The target is a putative pre-16S rRNA nuclease.

Target sequence: MSQSRVMGIDHGKKRVGLALSDPNCKHAFPLEAVAAKDRFKLLSRLQELVTEHGVGEVVVGLPLTMMGEVGPQAQKAQEFAERLRRKLGEGVSVELWDERLSSAQADRGRGAAVDSKDGTRDMMAAVVILQSFLDRKANR

Starting minibinder: NKKKKRKERDILLEKMIRFYKRLVKYYEKELKKAKSEKDKERVKTLAQRIRIYKKAIIKLKKRLQQ

Predicted structure:
């Protein structure tokens, strides 16, 4: 049975990394990285991709501090998710997902040596975030 | 023009291969943890996930040779 796809998002400072599930919502794959600077262009691009790929649910990584607190990065992710939710409307849910459950935050810290020029680090984080969400949903 | 198009295609394919190799490496670490914790269901899931990404690498490498 075909389902609406799930999109995973890692909101980095300079780039937003995107991942997309398969139609059966079992596996996460890289999609693209989008520049974060122009908020209007970012939200417009995301709406285009959500429509194009039949996305029914968006998961935004919530990068809490190592102590579990909402720091500056987590605040930006929360604000982004609220704006995205308003942009996409009631037909698409937008949820925040604790990145500590997927180890994406630890990977990002260790990935200081990873090439981030083309958004690879951000897309990697998005894939890991989305896969963690899909795994948790399957175990419900 | 065809040479530039093919060169740009090869660069993209190589980037995708490197990306999937990083995913495999990431989940191989998770697999090692799952084995040490004796989490049989997670071991099975991670092994399948790694296989899927490895198949993607093989397909991309074949396209790079064309």
């Amino acid at each position: 049975m075909s389902q609406s796809r799930v999109m995973g998002i890692d909101h980095g400072k300079k780039r937003v990394g995107l991942a997309l599930s398969d139609p059966n919502c079992k596996h996460a794959f890289p999609l693209e990285a989008v520049a974060a600077k122009d908020r209007f262009k970012l939200l417009s691009r995301l709406q285009e991709l959500v429509t194009e790929h039949g996305v029914g649910e968006v998961v935004v990584g919530l990068p809490l501090t190592m102590m579990g607190e909402v720091g500056p990065q987590a605040q930006k992710a929360q604000e982004f998710a609220e704006r995205l939710r308003r942009k996409l409307g009631e037909g698409v849910s937008v949820e925040l997902w604790d990145e500590r459950l997927s180890s994406a935050q630890a990977d990002r810290g260790r990935g200081a040596a990873v090439d981030s020029k083309d958004g690879t680090r951000d897309m990697m984080a998005a894939v890991v975030i989305l896969q963690s969400f899909l795994d948790r949903k399957a175990n419900r | 023009n065809k040479k530039k198009k093919r060169k740009e295609r090869d660069i993209l394919l190589e980037k995708m291969i490197r990306f999937y190799k990083r995913l495999v490496k990431y989940y191989e670490k998770e697999l090692k943890k799952a084995k040490s914790e004796k989490d049989k269901e997670r071991v099975k899931t991670l092994a399948q996930r790694i296989r899927i990404y490895k198949k993607a690498i093989i397909k991309l490498k074949k396209r790079l040779q064309q």

All structures and binding changes described here come from computer prediction, and none has been measured experimentally.

The first mutant, Y20->E + Y26->F + Y27->K + K29->Q, has much weaker predicted binding than the starting design, with no reliable placement on the target. In the start, the binder's Y20 rests on target P30, and Y26 lies against target D107, M124 and V128. Binder Y27 only grazes the surface, while K29 sits near the like-charged target R110. Trading two rings for charged side chains may disrupt nonpolar packing, but no single replacement can be blamed.

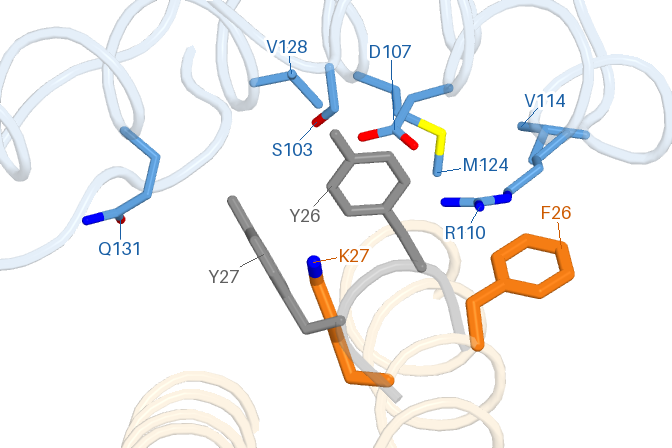
Y26->F and Y27->K near target D107, M124, V128 and Q131, with old side chains in gray, new ones in orange and target residues in blue. Dashes in these pictures mark polar contacts in a single prediction; the discussion ignores those that don't recur across predictions.

With K15->R + F19->S + Y26->F + R49->Q, predicted affinity again decreases sharply, and the complex becomes uncertain. The binder's F19 normally nestles among target P30, T120, M123, M124 and V127, a largely hydrophobic patch that serine is too small and polar to cover. Binder K15 and R49 form salt bridges to target D118 and D135, respectively, and glutamine lacks the charge for the latter. Several of these changes could contribute.

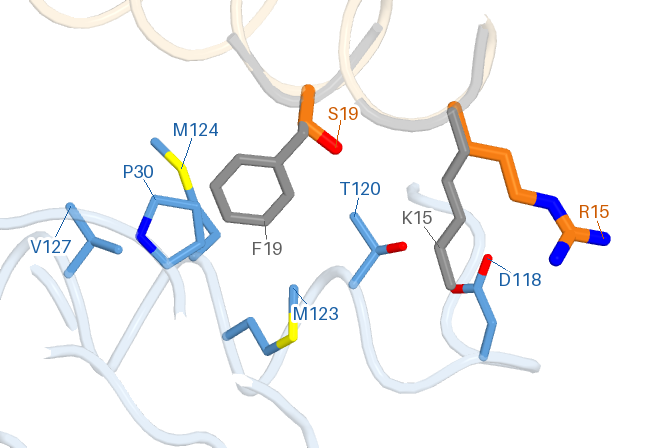
F19->S and K15->R laid onto the earlier design's pose, beside target P30, D118, T120, M123, M124 and V127.

I52->Y, on the binder's second helix, makes predicted binding weaker. Tyrosine contacts target H27 and F29 just as isoleucine does, and binder K29 is no longer close to target R110. Neither observation explains the decline, though the new hydroxyl may be poorly accommodated.

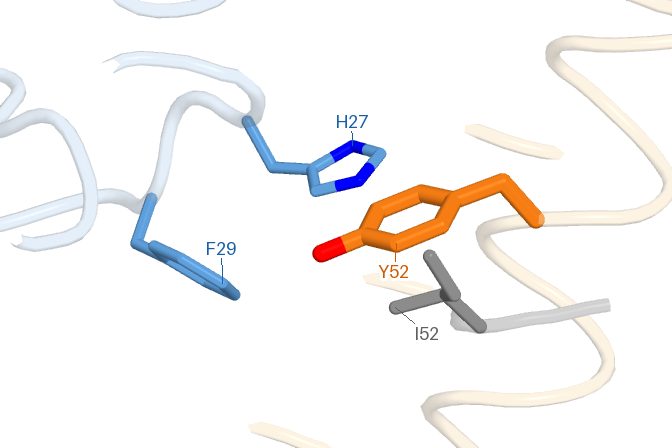
I52->Y beside target H27 and F29.

Y20->S causes a large decrease in predicted affinity, leaving no dependable binding mode. Serine cannot offer the broad face that the binder's tyrosine lays against target P30. Aromatic rings stack well on proline, so this pairing probably helps seat the first helix.

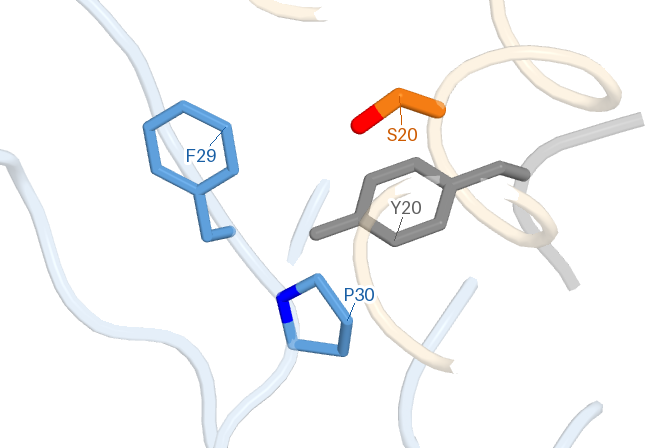
Y20->S near target F29 and P30.

For F19->W, predicted binding is far weaker, and the model cannot settle on a complex. Tryptophan keeps the aromatic character, but its larger ring system must fit where phenylalanine meets target P30, T120, M123, M124 and V127. The likely reading is that this site selects for shape as well as hydrophobicity.

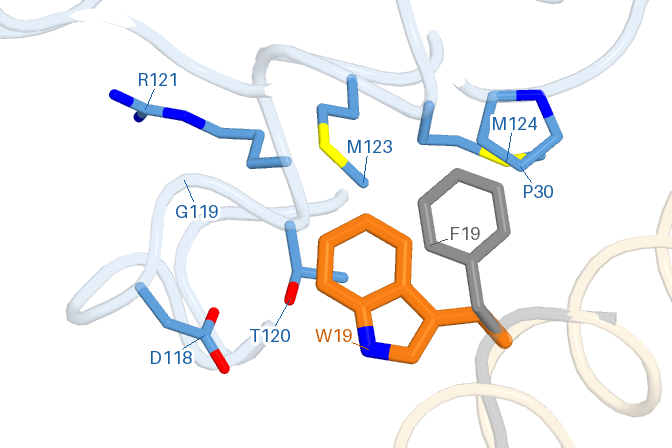
F19->W laid onto the earlier design's pose, among target P30, T120, M123 and M124.

R22->L increases predicted affinity. The binder's arginine only skims target V114, D115, T120 and M124, whereas leucine makes firm contact with V114. A compact nonpolar side chain seems to suit this valine better than a long, charged one does. This mutant becomes the running best.

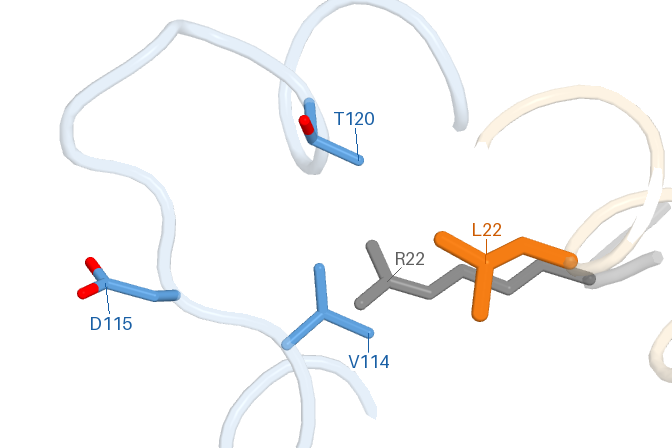
R22->L near target V114, D115 and T120.

R49->S leaves predicted binding much weaker than that of the running best. Arginine lies along target Q131 and pairs with target D135, while serine hardly reaches Q131 and loses the salt bridge. Binder T45 now touches D135, but binder M16 loses target P30, and Y26 loses its hydrogen bond and packing with target S103. Losing a polar anchor on the second helix may unsettle the first as well.

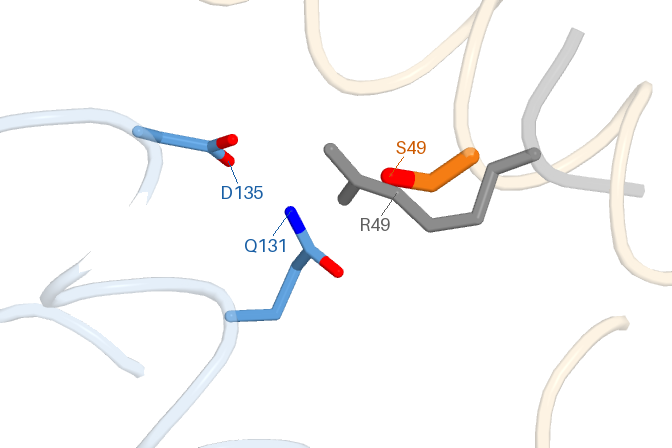
R49->S opposite target Q131 and D135.

Predicted affinity falls steeply with K15->L + L22->P + Y27->F + K29->L, which has no trustworthy docked structure. In the running best, binder K15 and Y27 make only glancing contacts, K29 is near target R110, and L22 sits against target V114. Proline is a natural suspect because it interrupts a helix's backbone hydrogen bonding, but its effect cannot be separated from the others.

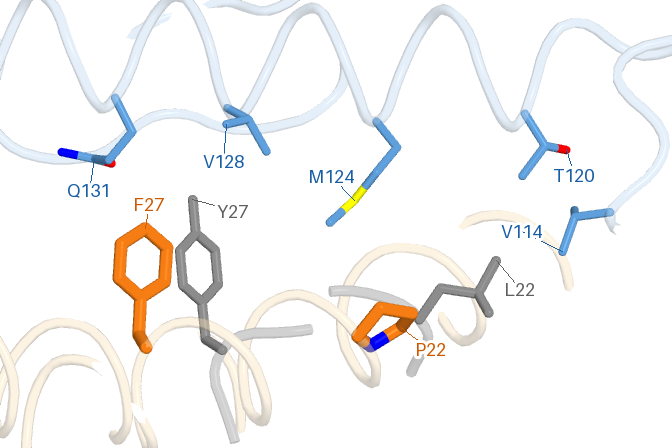
L22->P and Y27->F near target V114, M124, V128 and Q131.

L23->I makes predicted binding far weaker. Isoleucine keeps leucine's contacts with target M124 and V127 and adds target P30, while binder M16 loses P30. These contacts hardly account for so large a change. Branching next to the backbone may fit less well here, and it is also less favorable in a helix.

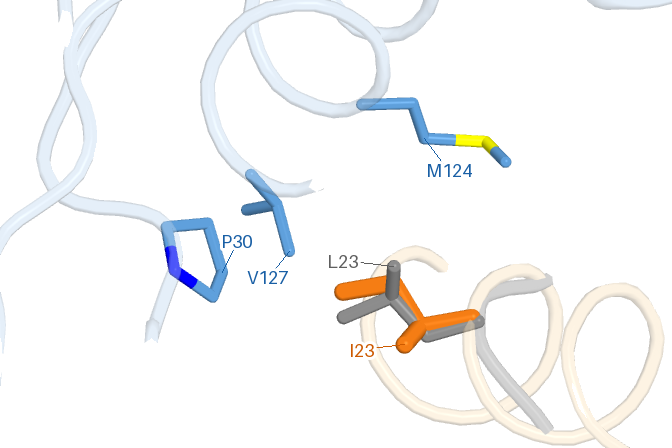
L23->I beside target P30, M124 and V127.

L23->F also brings a large decrease in predicted affinity, this time without a credible arrangement of the two chains. The ring may be too bulky for the space leucine occupies against target M124 and V127. Since both replacements are hydrophobic, leucine's particular shape appears to matter.

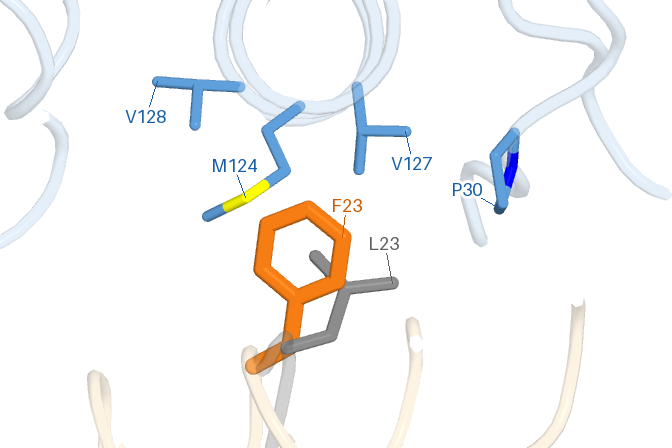
L23->F near target P30, M124, V127 and V128.

With R49->F, predicted binding is much weaker and the binder's position is unresolved. Phenylalanine has the bulk to cover target Q131 but offers neither a charge nor a hydrogen bond to target D135. Together with the serine result, this suggests that binder position 49 needs both reach and polarity.

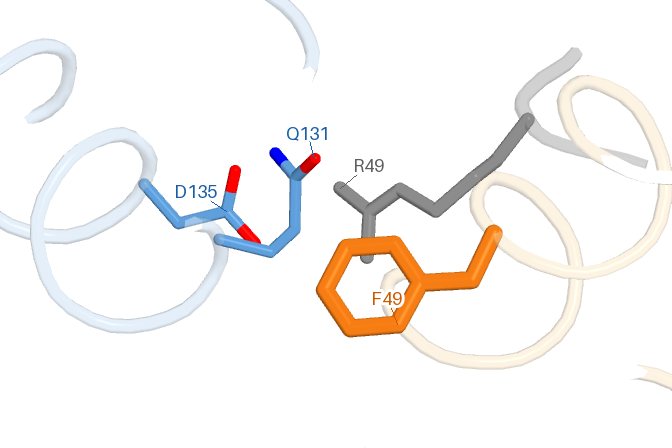
R49->F opposite target Q131 and D135.

I52->F gives stronger predicted binding and joins L22 in the running best. The ring contacts the same target residues as isoleucine, H27 and F29, and may match their flat faces better. Elsewhere, binder E30 gains a hydrogen bond to target S103, while binder M16, Y26 and Y53 lose packing with target P30, D107 and F29, respectively. The contrast with tyrosine points to the hydroxyl as a liability, although that mutant still carried R22.

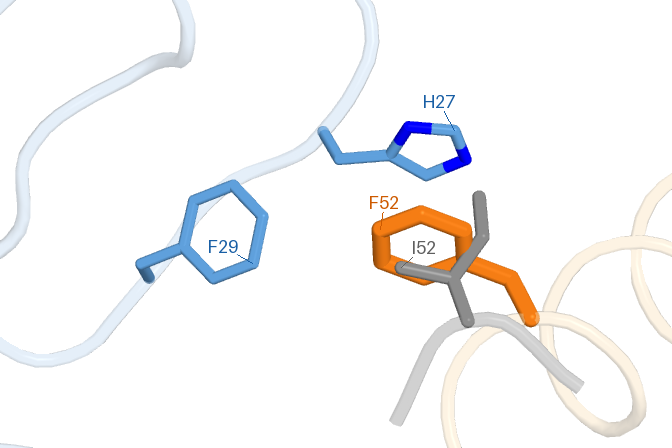
I52->F beside target H27 and F29.

R49->H leaves predicted affinity essentially unchanged. In place of arginine's salt bridge, histidine lies against and hydrogen-bonds to both target Q131 and D135, and binder L22 gains contact with target M124. A polar side chain that reaches these residues can apparently stand in for the charged one. The running best keeps R49.

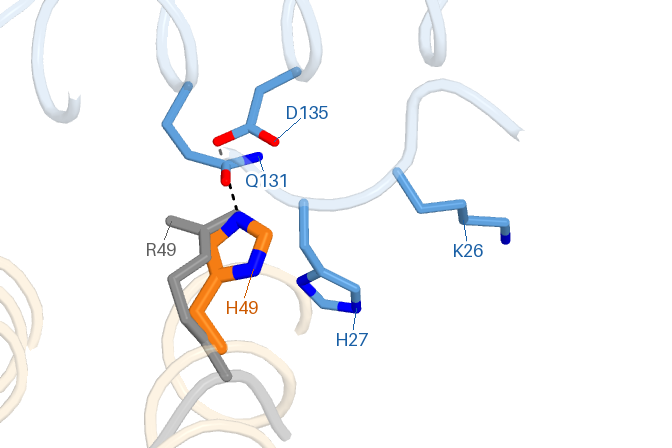
R49->H near target H27, Q131 and D135.

Predicted binding is far weaker with E30->R. Arginine still hydrogen-bonds to target S103, as glutamate does, and binder Y26 even gains contact with target D107 and a hydrogen bond to the backbone of target S102. The contacts therefore do not explain the loss. One possibility is that added positive charge is unwelcome in the vicinity of target R110.

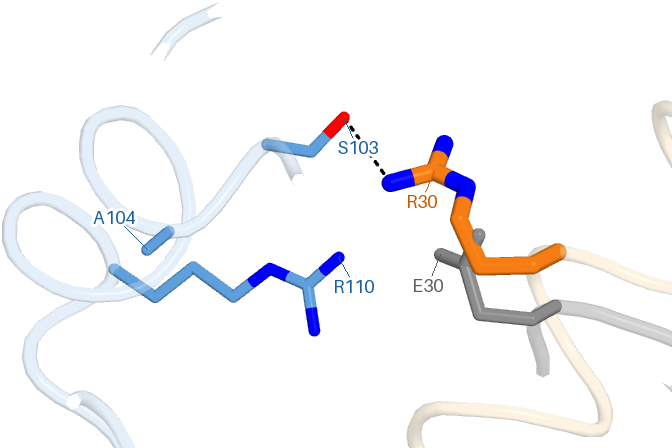
E30->R near target S103, A104 and R110.

L22->F sharply decreases predicted affinity. In the running best, leucine now only brushes target T120 and M124, while phenylalanine presses against target V114 and M124. Binder Y26 also regains target D107, and binder R42 forms a salt bridge to target D135. The added contacts give no reason for the decline, but the ring may crowd a site that suits a smaller aliphatic group.

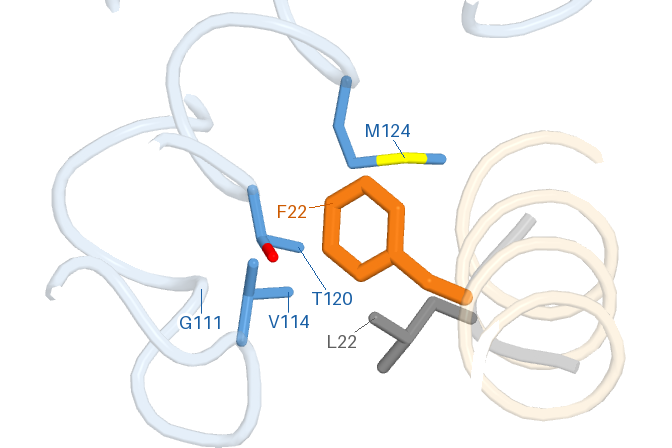
L22->F among target V114, T120 and M124.

K29->R + R42->G makes no real difference to predicted binding, and neither replacement is kept. Binder K29 has no consistent partner at this stage. Arginine reaches target D107 for a salt bridge but also approaches target R110, so attraction and repulsion may offset each other. Glycine removes binder R42's marginal contact with target S103, and binder Y26 gains contact with D107.

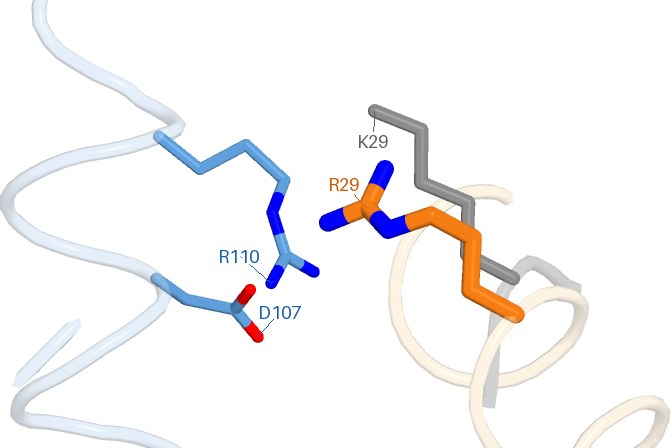
K29->R near target D107 and R110.

N1->S + Y26->H + E41->L + R49->H increases predicted affinity, and all four replacements enter the running best. Binder H26 preserves tyrosine's packing against target M124 and V128, sits against target S103, and adds hydrogen bonds to S103 and target D107. Its small polar ring seems well matched to this border between nonpolar and polar surface. Binder H49 retains target Q131 and hydrogen-bonds to target D135, which binder T45 now touches too, while Y20 loses target P30. Binder position 1 stays out of the interface, and L41 just grazes target N139. H26 is a plausible contributor, given that R49->H alone was neutral, but it is not isolated.

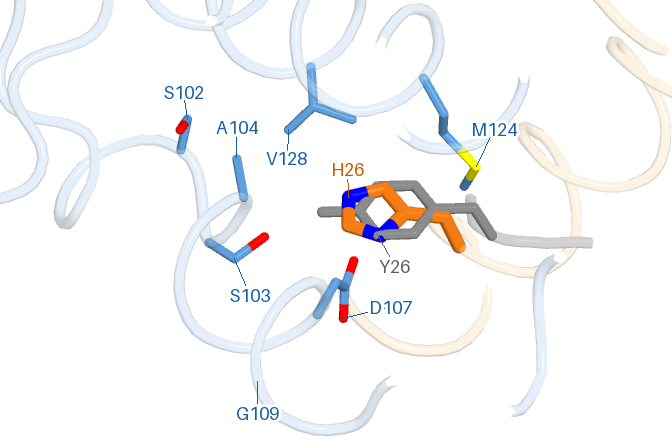
Y26->H among target S103, D107, M124 and V128.

E30->T + A56->V makes predicted binding stronger, and both replacements are retained. Threonine keeps glutamate's hydrogen bond to target S103 with a shorter, uncharged side chain, while binder position 56 has no lasting target contact before or after. Binder Y20 recovers target P30, H26 rests against target D107, and Y53 gains a hydrogen bond to target Q131, although L23 loses target M124. The helices may sit slightly differently, but the gain cannot be assigned to either replacement.

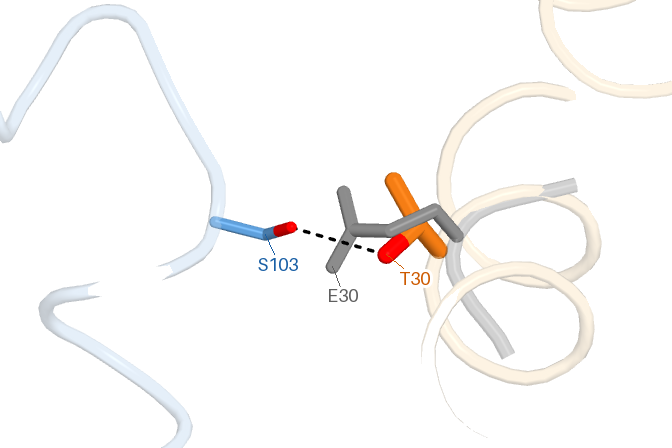
E30->T beside target S103.

This last mutant is the best design overall, with a confidently modelled interface and much stronger predicted binding than the start. It carries N1->S + R22->L + Y26->H + E30->T + E41->L + R49->H + I52->F + A56->V.

Final sequence: SKKKKRKERDILLEKMIRFYKLLVKHYEKTLKKAKSEKDKLRVKTLAQHIRFYKKVIIKLKKRLQQ

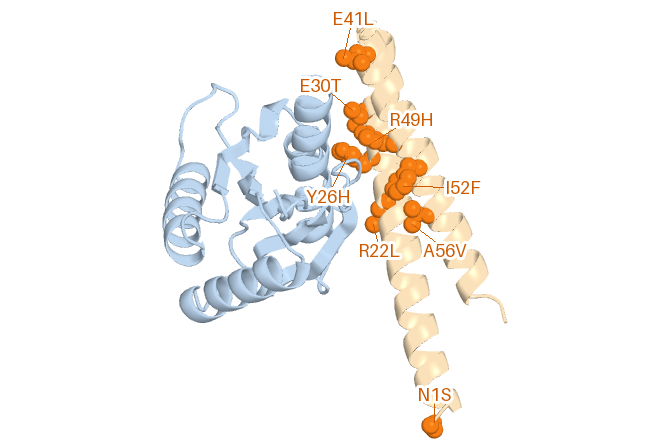
The final complex, with the target in pale blue, the binder in pale orange and side chains that differ from the start as orange spheres.

For this target, the predictions favor a closely fitted hydrophobic center on the binder's first helix: F19 in the patch formed by target P30, T120, M123, M124 and V127, Y20 against P30, and L23 against V127. Beside it, leucine is preferred to arginine or phenylalanine at binder position 22. Toward target S103 and D107, the favored design uses modest polar side chains, H26 and T30, though each arrived with other replacements.

On the second helix, the predictions favor phenylalanine at 52 against target H27 and F29, and arginine or histidine at 49 to engage target Q131 and D135. Binder Y53, never varied, hydrogen-bonds to Q131 and the backbone of target A28.

The predictions argue against larger rings at binder positions 19, 22 and 23, isoleucine at 23, serine at 20, arginine at 30, tyrosine at 52, and a short or purely nonpolar side chain at 49. Added contacts alone are a poor guide, since several mutants gain them while predicted affinity decreases.